# Designing a minibinder against a SurA N-terminal domain-containing protein

A proline on a loop of the target stood at the centre of this site, with an arginine beside it and aromatic side chains nearby. The target was a SurA N-terminal domain-containing protein from the Alteromonas/Salinimonas group, and the binder was a helical miniprotein of 71 residues. Every structure and binding outcome described here came from computation, not experiment.

Target sequence: MRMQQLKLIIMTMWLGLWIQPAVVYANQAPAQVVATVLDEQITLAHISPDKKTLAEMARGNSVTKEMALASYRQHQLTQKIVDTVLKDYAKAQHITTNPQLVSQFVKRFAASDTRKPRTADIKKMAREQVNTWLIDKALYQQHGGVVVFTPRKPLFPVEAYQIEFRRYQQQGQLTIHDAGLKAGFWQTFEKNYDFEIPPSQVSFAKPWWLTTDIMP

Starting binder sequence: RRSRDYLYFFFKFLEEIFEKSDNPELILAALKQQFEEAKNRGLPGALDPEELREMAEIIRRMERKLERRRR

Backbone model:
């Protein structure tokens, strides 16, 4: 009786340690892999803020640190996945910068203004915007779908993004291991399509910074 | 830091299309929705208090311009 109870206690403690470390690893461990994108492993540490940033976010948004942490992690993971996938997509589509479009962006936004960024910083941002627009144009040409107006991306081909990211997922090139982060990632591209641009008014003939005909 | 620089360009662009748009109410509605999402979700550390204040300021300017147009 005592020997059998000692064996059961040891077994229970060993299983408890195994289960507890696995739960901690899956939910709380900084080295926990939460996503794999093109063989790159993204960990909780990669998407977590430092203590100062977390406190500032929680206070500034009037939310708990737990809510701020969850929101920060979701945003960082989504951004890392989007950046990694779209960089790979651009490479596969042979999308490179366009100096004329970069110059036109700089001209449009370098007017005298006391709050403007430095010229070198404007060029870097212009290259990023030109690359983003060229990728968005290619995605829309390939997949079509709903295009929405947003203040930060006036011609956002949200459905084409979803379609291409689903292709990466189906090919085993995008896996999100955490269920909550997975749901949040896809919800970014499956939201209600408020401010949809009517299909007849969608045009990627000119970058958004070269026209004022952008609808909603 | 990087968010603030990007917002500068988008705020200039938004003001330009708002002035010329046949549907400025929809542009304002889109900006208000994004502002409330940024505020209500405790959105990620990419949005700092200065960015939120600048968004609110642009929204107020657009609201005042729409009110003057309706008179």

In the starting model, the binder's first helix lay along target Phe109, Met125 and Trp208. Its second helix covered the central proline, Pro151, along with target Phe149 and Phe195, and the loop after it reached target Tyr72 and His75. Each mutant carried one change to the binder and was compared with the working design, meaning the best design up to that point.

## 1. Tyr8→Ser

Tyr8→Ser made no appreciable difference to predicted binding, so the working design kept its tyrosine. That ring, on the first helix, had rested against target Asp113, Arg115, Lys116 and Pro117. Serine made no lasting contact, and the binder shifted, taking its Pro44 off target His75. The tyrosine's packing, though extensive, appeared to contribute little.

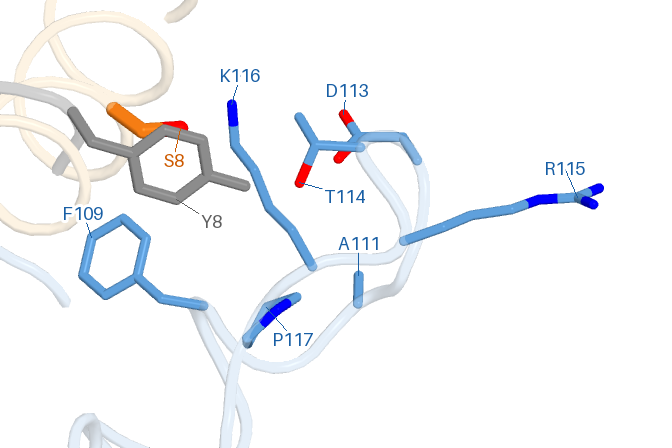
Tyr8→Ser near target Asp113, Arg115, Lys116 and Pro117, with the old side chain in gray, the new one in orange and target residues in blue. Dashes in these pictures mark polar contacts in a single prediction; only those that persist from model to model count as bonds in the text.

## 2. Ala30→Leu

The calculation disfavored Ala30→Leu, and it was dropped. Alanine's methyl group, on the second helix, had fitted against target Phe149, Pro151 and Phe195. The mutant could not be placed on the target with confidence, so its contacts were unknown. Leucine may have been too large for a spot where the helix approached so closely.

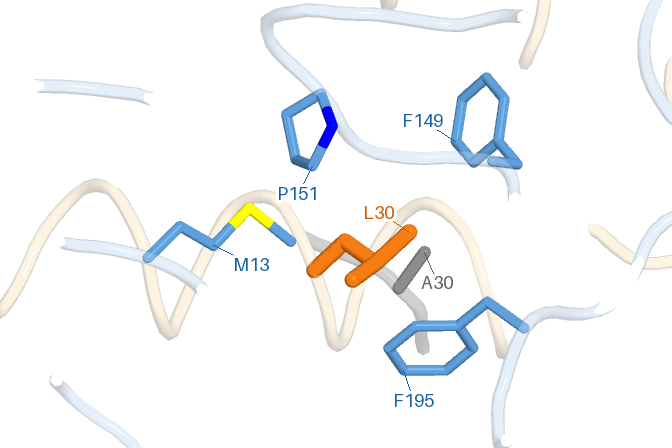
Ala30→Leu with target Phe149, Pro151 and Phe195.

## 3. Tyr8→Asp

With Tyr8→Asp, the binder performed about the same in silico, and the working design stood. Aspartate gave up the ring's contacts and found no stable partner, despite the nearby target Arg115 and Lys116. In the altered pose, binder Phe9 moved from target Ile122 and Met125 toward Trp208. Together with the serine result, this suggested a tolerant position.

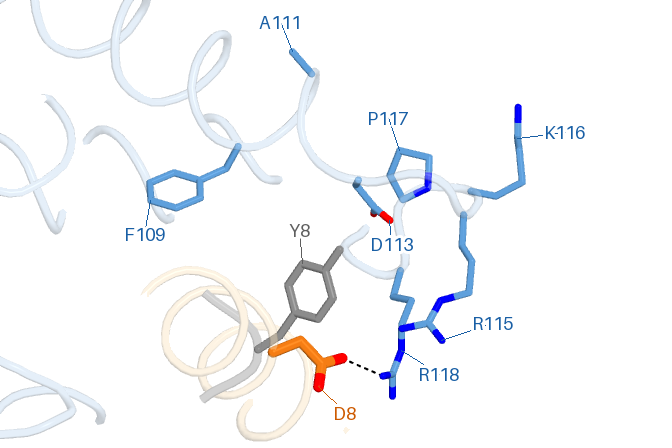
Tyr8→Asp beside the target stretch that includes Asp113, Arg115, Lys116 and Pro117.

## 4. Ile17→Phe

Ile17→Phe was predicted to weaken binding and was not kept. Isoleucine, late in the first helix, had nestled against target Phe149 and Thr212, whereas the phenylalanine mutant gave no reliable model of the complex. Both side chains are hydrophobic, so the larger, rigid ring was the likely difficulty.

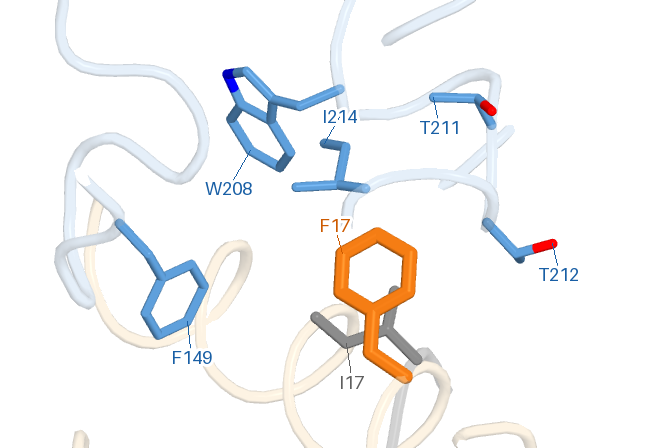
Ile17→Phe among target Phe149, Trp208, Thr212 and Ile214.

## 5. Phe9→Tyr

By the model, Phe9→Tyr left the binder about as likely to bind, and it was not adopted. Phenylalanine, on the first helix, had occupied a hydrophobic patch formed by target Phe105, Phe109, Pro117, Ile122 and Met125. Tyrosine kept all but Pro117. The pose adjusted, and binder Tyr6 gained a hydrogen bond to the backbone of target Arg152, while binder Asp5 left target Met125. The added hydroxyl was apparently accommodated without net benefit.

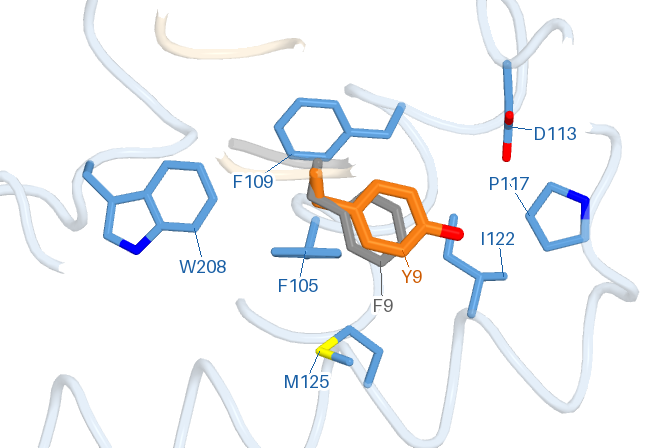
Phe9→Tyr with target Phe105, Phe109, Pro117, Ile122 and Met125.

## 6. Asn23→Arg

The Asn23→Arg mutant outperformed the starting binder in silico and became the working design. In the loop between the first two helices, asparagine had only grazed target Pro216, and arginine only grazed Met215, so direct contacts did not explain the gain. The binder did settle differently: its Tyr6 hydrogen-bonded to target Gln129, its Gln34 reached target Arg152, and its Leu26 left target Phe195. The benefit may have been indirect.

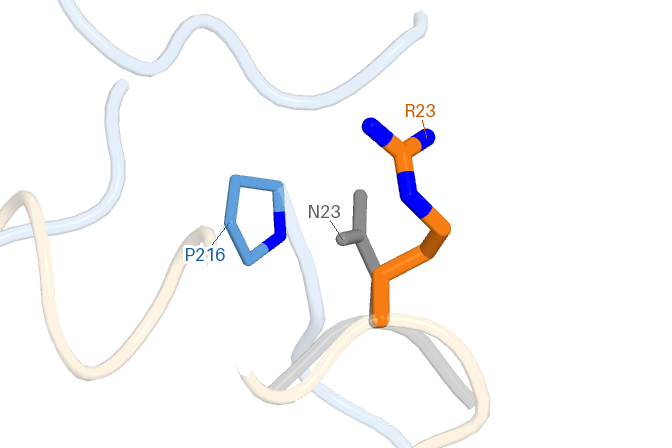
Asn23→Arg near target Pro216.

## 7. Phe9→Ile

Phe9→Ile was predicted to strengthen binding and was carried forward alongside Arg23. Phenylalanine had touched target Phe105, Phe109, Ile122 and Met125; isoleucine kept the two phenylalanines and added Trp208. As the pose moved, binder Tyr6 traded its hydrogen bond to target Gln129 for one to Glu128, and binder Leu43 met target Met57.

A compact, branched side chain may have let the helix seat better than either aromatic ring did. Reaching Trp208 was probably not the whole explanation, since Phe9 had done so in the Tyr8→Asp mutant without a gain.

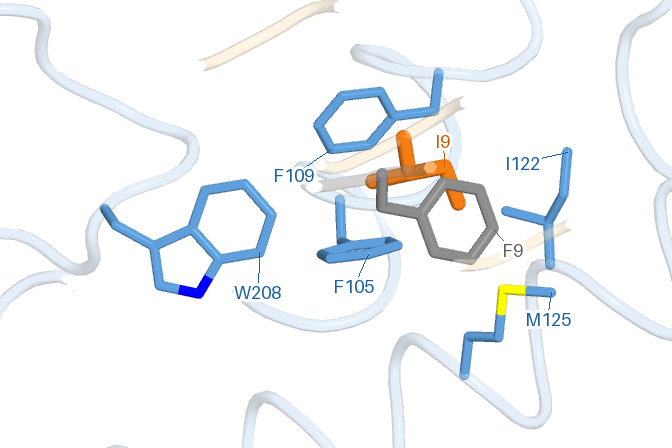
Phe9→Ile among target Phe105, Phe109, Ile122, Met125 and Trp208.

## 8. Gln34→Asp

The calculation strongly favored Gln34→Asp, which joined the working design. Like glutamine, aspartate sat on the second helix against target Pro151, but it also formed a salt bridge with target Arg152. Pairing a carboxylate with that positive side chain, right beside the hydrophobic contacts, was the most plausible source of the large gain. Binder Glu37 also acquired a hydrogen bond to the backbone of target Gly16, and binder Tyr8 reached target Ser112.

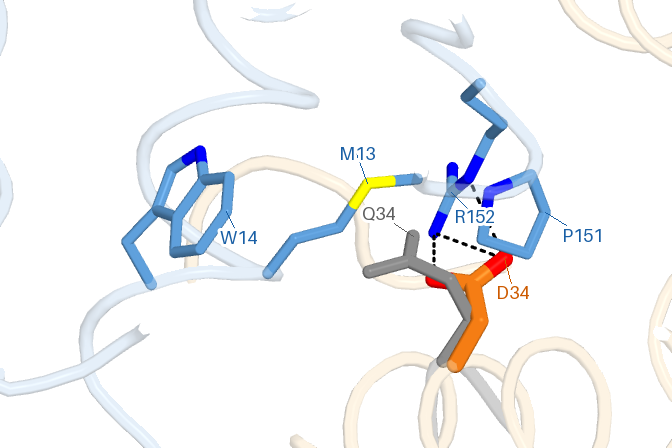
Gln34→Asp with target Pro151 and Arg152.

## 9. Asn40→Arg

Asn40→Arg made the binder less likely to bind, by the model, so asparagine stayed. In the loop after the second helix, it had lain against target Trp18, while arginine held no consistent contact. The pose changed, breaking the hydrogen bonds from binder Glu37 to target Gly16 and from the backbone of binder Arg41 to target Asn61. The long, charged side chain seemed to unsettle this region.

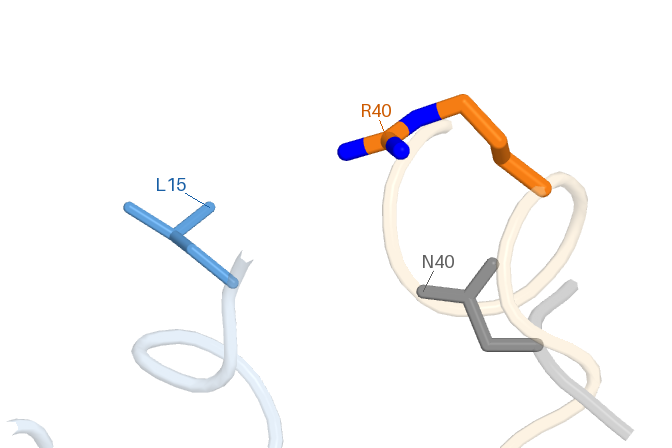
Asn40→Arg near target Leu15, with the old binder laid onto the new pose.

## 10. Phe13→Trp

Phe13→Trp underperformed in silico and was set aside. Phenylalanine, in the middle of the first helix, had contacted target Pro154 and Trp208. Tryptophan kept both, added Phe109 and Phe149, and hydrogen-bonded to the backbone at Trp208 and Thr211. However, binder Ile27 left target Pro216, and the bond from binder Glu37 to target Gly16 disappeared. The bigger ring may have won its local contacts at the expense of the second helix's fit.

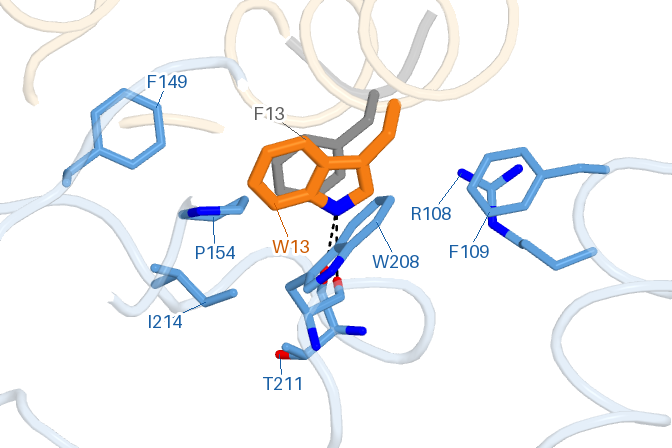
Phe13→Trp among target Phe109, Phe149, Pro154, Trp208 and Thr211.

## 11. Arg1→Met

The calculation was indifferent to Arg1→Met, and the working design was unchanged. The terminal arginine had been close to the like charge of target Arg118; methionine removed that pairing but made no persistent contact. Binder Tyr8 gained a hydrogen bond to target Asp113, while binder Arg2 lost its salt bridge with target Glu128. Either these effects cancelled or this exposed end mattered little.

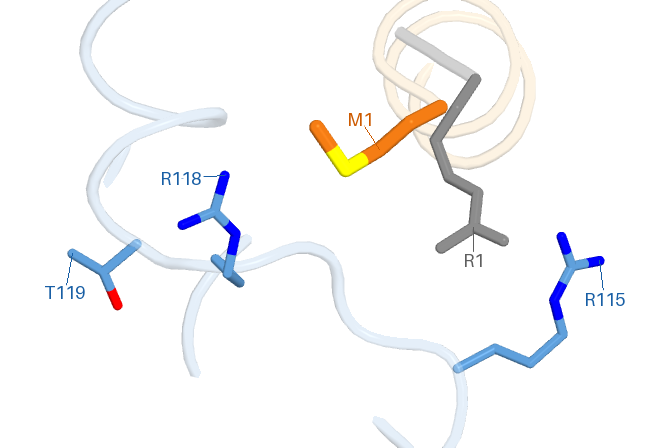
Arg1→Met near target Arg115, Arg118 and Thr119.

## 12. Leu26→Tyr

Weaker binding was predicted for Leu26→Tyr, so leucine was retained. Early in the second helix, leucine had leaned on target Pro216. Tyrosine instead lay against target Phe195 and hydrogen-bonded to the backbone of Phe195 and Glu196. Binder Ile27 also came away from Pro216. The new hydrogen bonds, which must compete with water, apparently did not repay the lost hydrophobic packing.

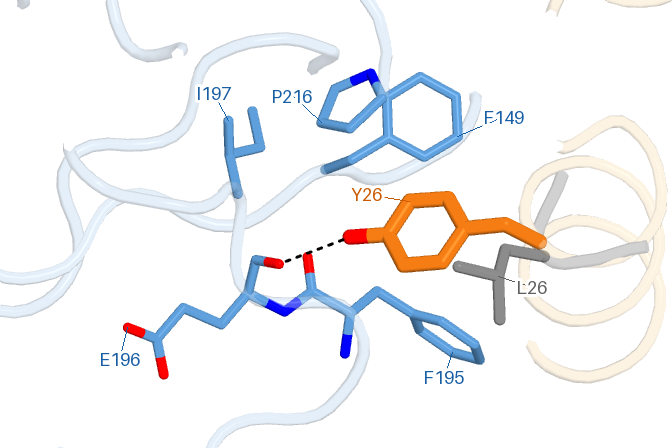
Leu26→Tyr with target Phe195, Glu196 and Pro216.

## 13. Pro44→His

Pro44→His was disfavored by the calculation and went no further. This loop proline had rested on target His75, whereas histidine touched and hydrogen-bonded to target Ser71. The binder moved, its Leu43 left target Trp18 and Met57, and its Arg41 lost the backbone bond to target Asn61. Proline restricts the backbone, and it may have held the loop in a shape that served its neighbours.

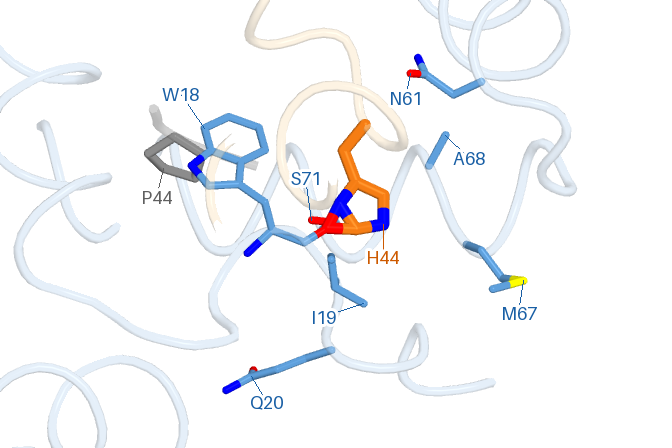
Pro44→His near target Trp18, Asn61 and Ser71, with the old binder laid onto the new pose.

## 14. Leu31→Arg

By the model, the Leu31→Arg mutant was far less likely to bind, and it was discarded. Leucine, on the second helix, had covered target Pro151, but arginine made no sustained contact. Binder Ile27 slipped from target Pro216 to Met215, and binder Glu37 lost its bond to target Gly16. A charged group is a poor match for a nonpolar proline ring, and a positive one may have been especially unwelcome near target Arg152.

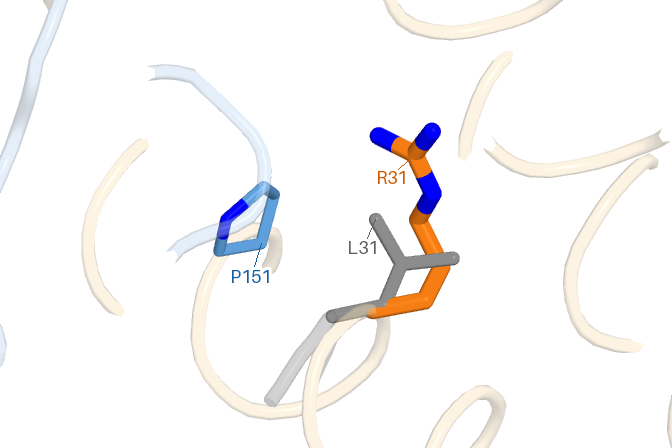
Leu31→Arg with target Pro151.

## 15. Gln33→Ile

The Gln33→Ile mutant underperformed the working design in silico and was not taken up. Glutamine, on the second helix, had merely brushed target Asp194 and Phe195, and isoleucine packed against both. Elsewhere, binder Tyr8 left target Ser112 and binder Leu43 left target Ser71. The contacts offered no clear explanation, although crowding a charged aspartate with a nonpolar group could have carried a cost.

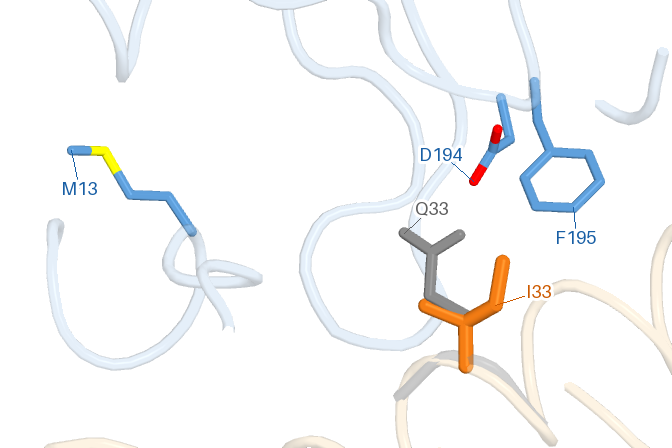
Gln33→Ile with target Asp194 and Phe195.

## The final design

The best design combined Phe9→Ile + Asn23→Arg + Gln34→Asp. It far outperformed the starting binder in silico, and its interface was predicted with confidence.

Final binder sequence: RRSRDYLYIFFKFLEEIFEKSDRPELILAALKQDFEEAKNRGLPGALDPEELREMAEIIRRMERKLERRRR

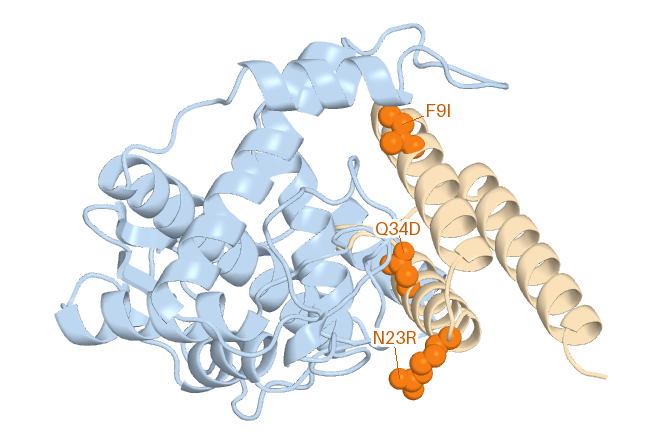
The final complex, with the target in pale blue, the binder in pale orange and the side chains that differ from the start as orange spheres.

## What the target wanted from a binder

The predictions favored a close hydrophobic fit around target Phe149 and Pro151, with a small residue at binder position 30, isoleucine at 17 and leucine at 31. Beside this core, they strongly favored aspartate at binder position 34, paired with target Arg152.

On the first helix, the calculation preferred isoleucine to an aromatic ring at position 9, facing target Phe109 and Trp208, and phenylalanine to tryptophan at 13. At the edges, it favored binder Leu26 on target Pro216, binder Asn40 on target Trp18 and binder Pro44 on target His75. It also favored arginine at 23 and glutamine at 33, for less evident reasons. Binder positions 1 and 8 tolerated the changes tried.

The predictions argued against extra bulk at binder positions 13, 17 and 30, and above all against replacing the leucine on target Pro151 with a positive charge. They also gave no reason to pursue new hydrogen bonds at the cost of existing packing, as happened at binder positions 13, 26 and 44.